User: What chemical problem does this site on dihydrofolate reductase pose for a 79-residue minibinder?

Target: MQRKMILAMDLDGCIGKDDGLPWRLRADMLRFKRLTIGDGNNAVLMGRTTWESLPEAYRPLENRLNIVVSRNQEYALQEANVSSSIENGLFIAEENQSDICWIIGGANVYEQCRELVDEIHVTMVQTNQSGEIRVGLFSENDWEKEIVETVPSDDKNEHETTYVILRRKS

Starting binder: SRERREARLAAKLDRLLEDGGVEALFERHRARLGSPSRAFAQFVANLLREARRVFGDAARERYRELFDYLEENFPEVLR

Advisor: The site mixes greasy and polar groups. The target's Phe91 and Ile92 lie on a helix, and Leu65 and Val82 on strands, among Asn81, Asn88, Glu95 and Asn96. A binder must cover the nonpolar surface without leaving polar groups buried and unpaired. All structures and outcomes here are computed, not measured, with each effect coming from a comparison of predicted interfaces. Mutations are always in the binder, and each variant is judged against the working design, the best so far.

User: What does phenylalanine 43 to tryptophan do, in helix 3?

Advisor: It is predicted to weaken binding greatly. Phe43 lies against the target's Leu65, Ile92, Glu95 and Asn96, whereas tryptophan yields no reliable placement of the binder. The larger ring may not fit.

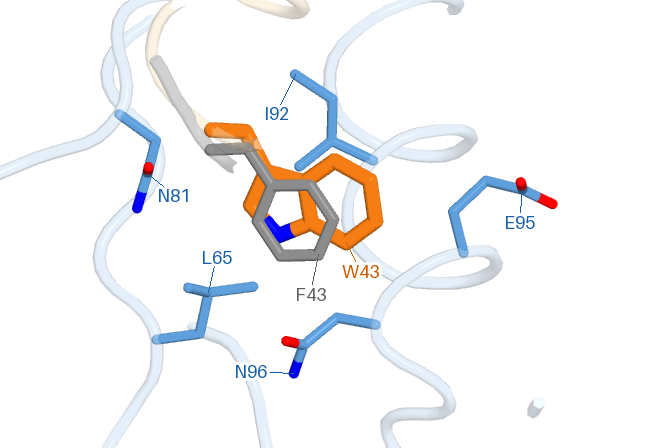
Phenylalanine 43 to tryptophan near Leu65, Ile92 and Asn96, with the old side chain gray, the new one orange and target residues blue. In every panel, a dashed line is a polar contact in that particular model; the text goes by what most predictions agree on, which may be fewer bonds.

User: And leucine 33 to phenylalanine, in helix 2?

Advisor: This variant is more likely to bind, by the model, and becomes the working design. The ring keeps leucine's contacts with the target's Glu87 and Asn88 and also reaches Phe91, probably covering more nonpolar surface.

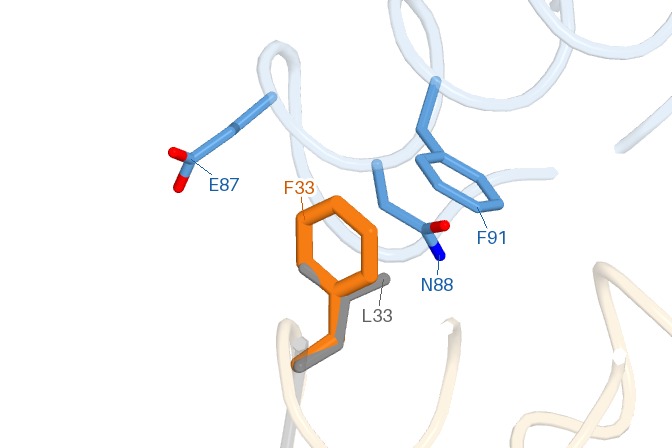
Leucine 33 to phenylalanine, with target Glu87, Asn88 and Phe91.

User: Serine 37 to tyrosine, in helix 3?

Advisor: It is inferior by the score. Serine grazes the target's Asn88, while tyrosine finds no lasting partner, so the added bulk apparently buys nothing.

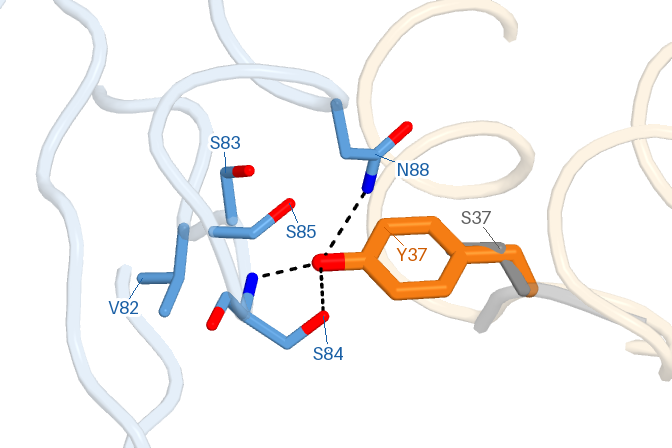
Serine 37 to tyrosine, with target Ser84, Ser85 and Asn88.

User: What about phenylalanine 43 to glutamine?

Advisor: The model makes this far less likely to bind and cannot place it with confidence. A polar amide is probably a poor substitute for a ring against the target's Leu65 and Ile92.

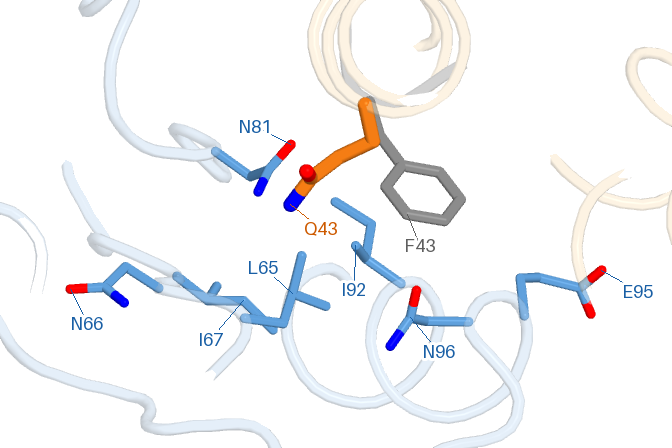
Phenylalanine 43 to glutamine, overlaid on the earlier pose, near target Leu65 and Ile92.

User: Arginine 8 to tyrosine, in helix 1, with leucine 47 to asparagine, in helix 3?

Advisor: Together they are predicted to destabilize the complex severely. Arg8 hydrogen-bonds to the backbone of target Asp39 and rests on Asn41, while Leu47 brushes Asn96. The variant has no dependable pose, and either mutation could be responsible.

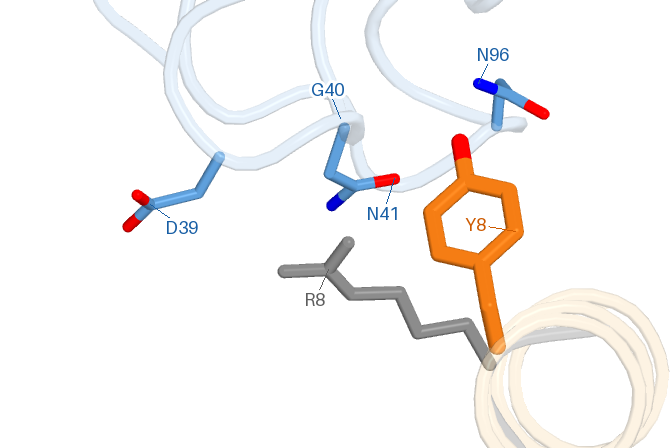
Arginine 8 to tyrosine, overlaid on the earlier pose, near target Asp39 and Asn41.

User: Phenylalanine 43 to methionine?

Advisor: It is far inferior by the score, again without a trustworthy pose. Methionine is nonpolar but flexible, so the patch around the target's Ile92 seems to need phenylalanine's shape as well as its greasiness.

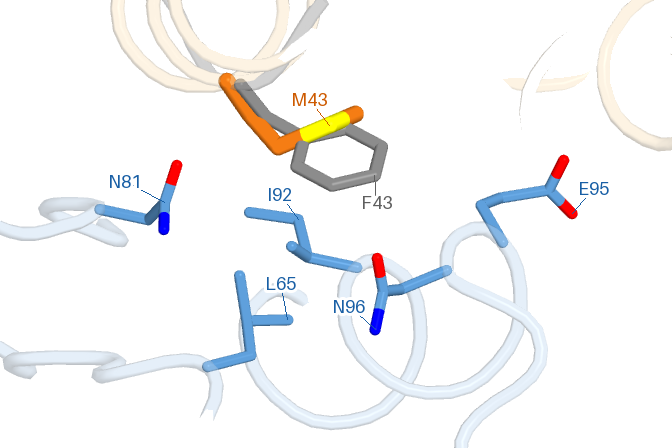
Phenylalanine 43 to methionine, overlaid on the earlier pose, near target Leu65 and Ile92.

User: How does histidine 29 to tyrosine fare, in helix 2?

Advisor: It is predicted to strengthen binding and is carried forward. Like histidine, tyrosine hydrogen-bonds to the target's Asn88 and leans on Phe91, but it also packs against Asn88. That fuller fit may outweigh binder Phe43 losing touch with Asn81.

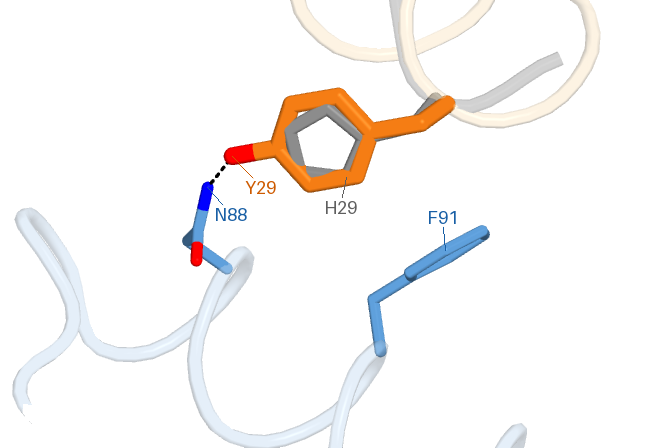
Histidine 29 to tyrosine, with target Asn88 and Phe91.

User: Asparagine 46 to arginine, in helix 3?

Advisor: Binding is predicted to weaken. A hydrogen bond to the target's Asn81 gives way to one with the backbone of Gln78, perhaps a poor return for pinning down a long, flexible side chain.

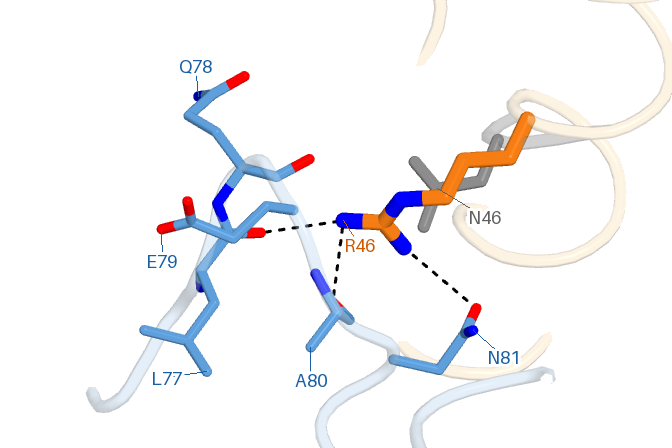
Asparagine 46 to arginine, with target Gln78 and Asn81.

User: Lysine 12 to leucine, in helix 1, plus arginine 38 to glutamine, in helix 3?

Advisor: The pair is much less likely to bind, by the model. Leucine touches the target's Asn96 and Gln97 but cannot make lysine's hydrogen bond to Asn41, although binder Arg8 gains one. Position 38 loses a faint contact with Gln73. Both mutations remove positive charge, and their effects cannot be separated.

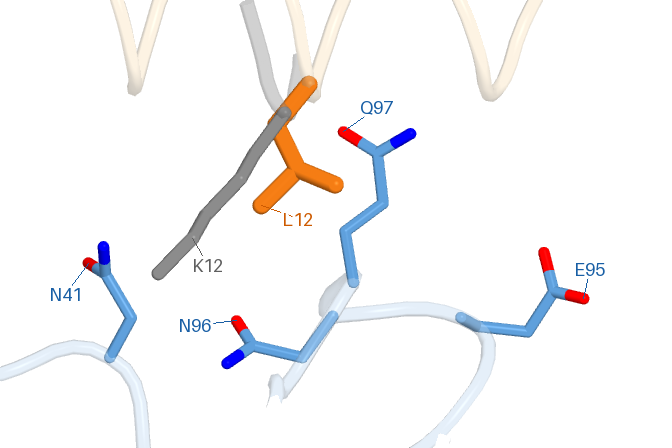
Lysine 12 to leucine, with target Asn41, Asn96 and Gln97.

User: Phenylalanine 40 to tyrosine with asparagine 46 to phenylalanine, both in helix 3?

Advisor: They are predicted to stabilize the complex, and both join the working design. Tyr40 keeps the target's Phe91 and Glu95, adds Ile92, and hydrogen-bonds to Glu95. Phe46 trades the Asn81 bond for packing on Leu65. The binder's Lys12 and Gln42 also gain bonds to target backbone, so no single change earns the credit.

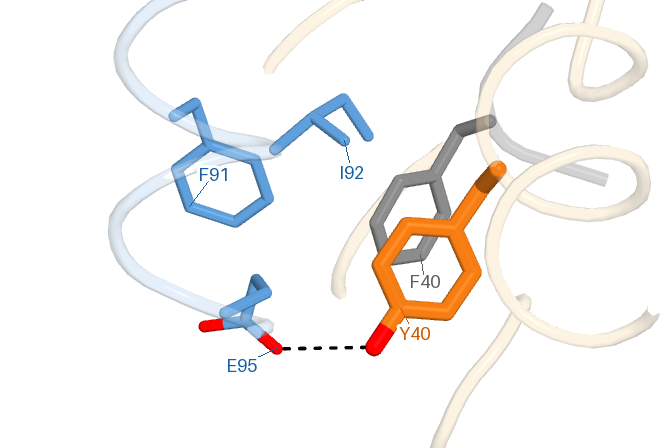
Phenylalanine 40 to tyrosine, with target Phe91, Ile92 and Glu95.

User: Arginine 15 to histidine, in helix 1?

Advisor: Predicted binding is essentially unchanged, so Arg15 stays. Its packing on the target's Gln97 fades to a light touch, while binder Arg38 gains a bond to the Gln73 backbone. The Gln97 contact seems to matter little.

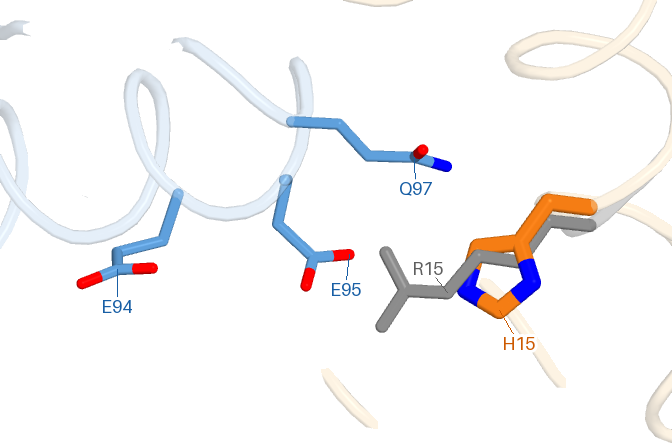
Arginine 15 to histidine, with target Glu95 and Gln97.

User: What about alanine 11 to arginine, proline 36 to glutamate and alanine 39 to tyrosine?

Advisor: This variant is superior by the score and becomes the working design. Glu36, in the loop before helix 3, hydrogen-bonds to the target's Ser84, where proline had no stable partner. Tyr39 settles on Val82 and Ser84, replacing alanine's glancing contacts, and binder Gln42 gains the Ala80 backbone. Arg11, like alanine, only skims Gln97. The gain plausibly arises around Ser84, though no mutation is isolated.

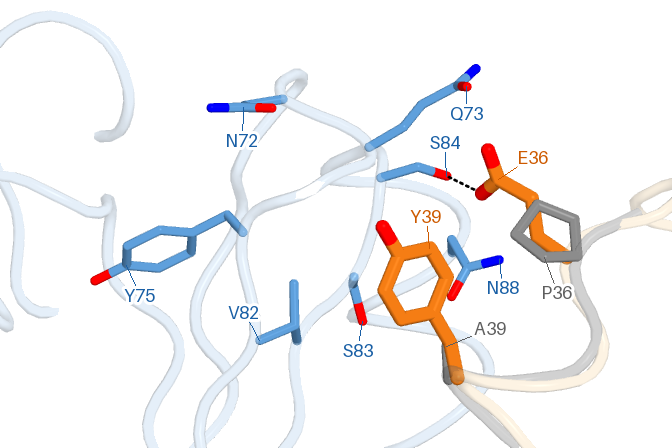
Alanine 39 to tyrosine and proline 36 to glutamate, with target Val82 and Ser84.

User: Tyrosine 39 to phenylalanine, phenylalanine 43 to tyrosine and leucine 47 to phenylalanine?

Advisor: A large weakening of binding is predicted. Phe39 spreads onto the target's Gln73 and Ser83, and Phe47 only brushes Leu65 and Asn96. Tyr43 bonds to the Asn96 backbone but loses Phe43's packing there and its backbone bond to Asn81. Binder Tyr29 also loses its bond to Asn88. Position 43 is a suspect, given its other variants, but this is unproven.

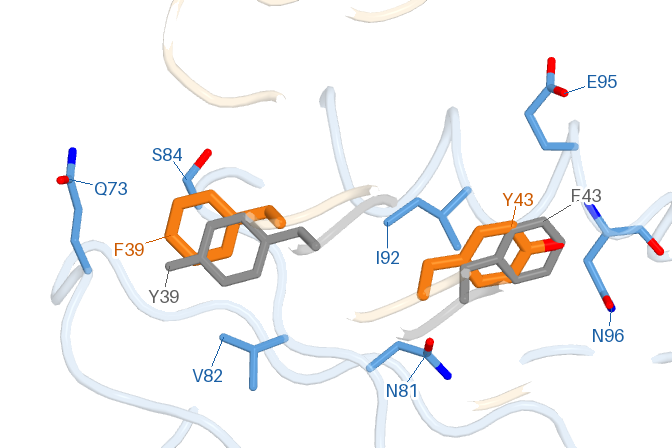
Phenylalanine 43 to tyrosine and tyrosine 39 to phenylalanine, with target Val82, Ile92 and Asn96.

User: Phenylalanine 33 to methionine, arginine 38 to glutamate and phenylalanine 46 to serine?

Advisor: By the model, this set is less likely to bind. Met33 retains the target's Asn88 and Phe91, but Glu38 loses a slight touch on Ala76, and Ser46 leaves Leu65 and hardly reaches Asn81. Lost packing or the charge reversal may be the cost.

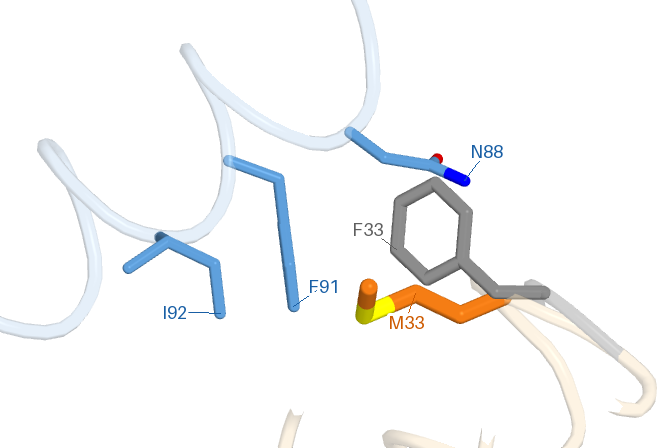
Phenylalanine 33 to methionine, with target Asn88, Phe91 and Ile92.

User: Phenylalanine 46 to glutamine?

Advisor: It is about level by the score, and Phe46 remains. Glutamine swaps packing on the target's Leu65 for a hydrogen bond to Asn81, apparently an even exchange.

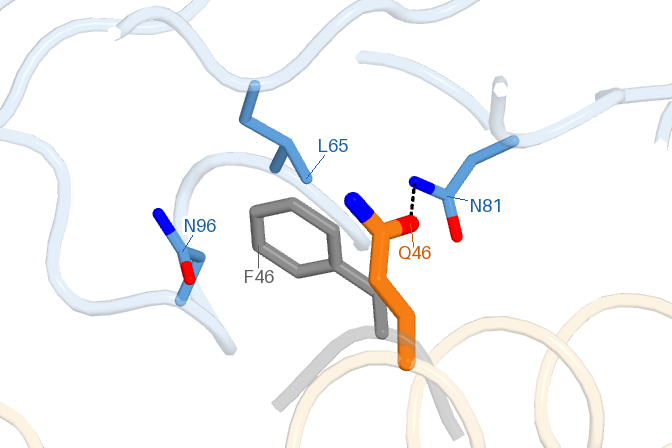
Phenylalanine 46 to glutamine, with target Leu65 and Asn81.

User: Lysine 12 to proline, arginine 38 to histidine and tyrosine 39 to histidine?

Advisor: The complex is predicted to be greatly destabilized. Proline forfeits lysine's hydrogen bonds to the target's Asn41 and Asn96 and may distort helix 1. His38 has no steady partner, and His39 keeps Val82 but loses Ser84. Binder Gln42 also lets go of the Leu77 and Ala80 backbone, so several causes are possible.

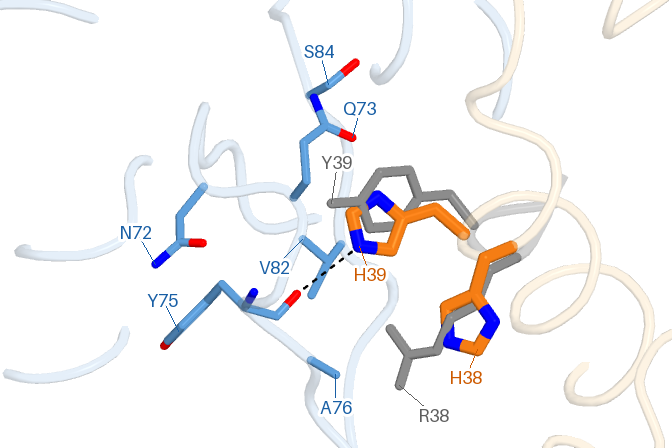
Tyrosine 39 to histidine and arginine 38 to histidine, with target Ala76, Val82 and Ser84.

User: Phenylalanine 33 to serine with glutamate 36 to valine?

Advisor: This variant is far inferior by the score, and its placement is uncertain. Serine is probably too small to cover the target's Phe91, and valine's side chain cannot hydrogen-bond to Ser84 as glutamate does. Either could matter.

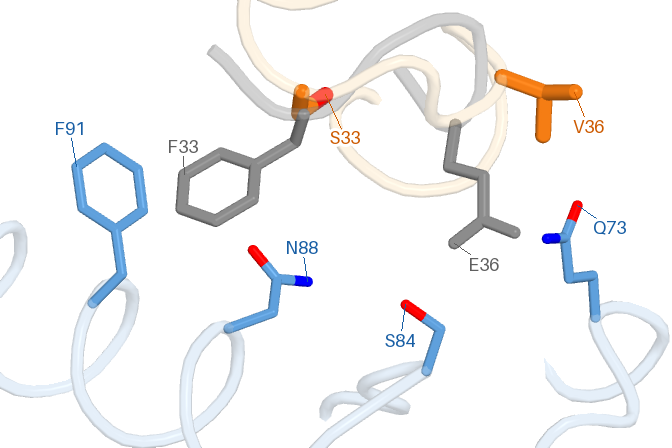
Phenylalanine 33 to serine and glutamate 36 to valine, with target Ser84, Asn88 and Phe91.

User: Phenylalanine 33 to methionine alone?

Advisor: It is about as likely to bind, by the model, so Phe33 stays. Methionine keeps the target's Asn88 and Phe91 and adds Glu87, while binder Ser35 takes over the Ser84 bond from Glu36. This suggests the earlier variant containing Met33 suffers from its mutations at 38 or 46.

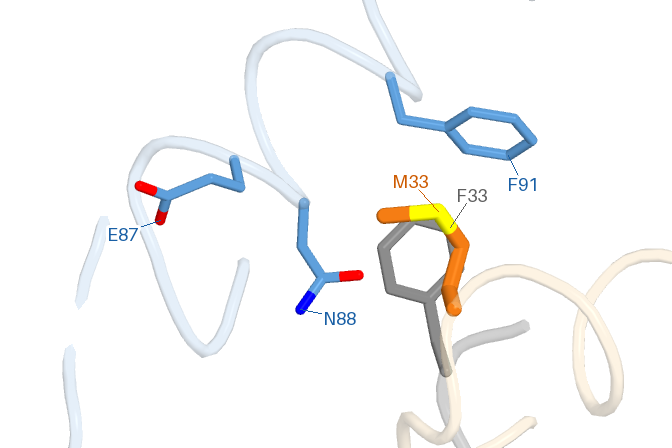
Phenylalanine 33 to methionine, with target Glu87, Asn88 and Phe91.

User: Which design is best overall?

Advisor: The one carrying Arg11, Tyr29, Phe33, Glu36, Tyr39, Tyr40 and Phe46. It is predicted to bind far more strongly than the start, with a confidently modelled interface.

Final binder: SRERREARLARKLDRLLEDGGVEALFERYRARFGSESRYYAQFVAFLLREARRVFGDAARERYRELFDYLEENFPEVLR

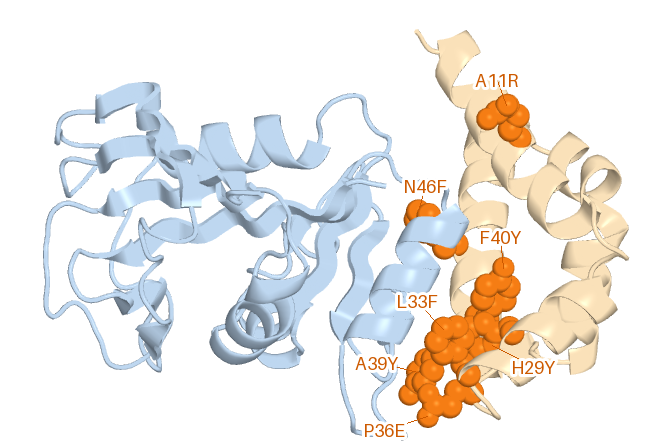
The final complex, with the target pale blue, the binder pale orange and mutated side chains as orange spheres.

User: What does this target want from a binder?

Advisor: The predictions favor large nonpolar side chains on the target's helix, with hydrogen bonds around them. Binder position 43 needs phenylalanine against Ile92, since larger, polar and flexible replacements all fare badly. The target's Phe91 suits tyrosine at 29 and phenylalanine or methionine at 33. Position 46 accepts a ring on Leu65 or an amide bonding to Asn81.

With less certainty, because they change in groups, the predictions favor Tyr40 bonding to the target's Glu95, Glu36 and Tyr39 near Ser84, and keeping Lys12 by Asn41 and Asn96. Binder Gln42, never mutated, holds target backbone.

They disfavor tyrosine at 37 and arginine at 46, and warrant caution over replacing the binder's Arg8, Arg38 or Leu47, or shrinking 33 or 46 to serine.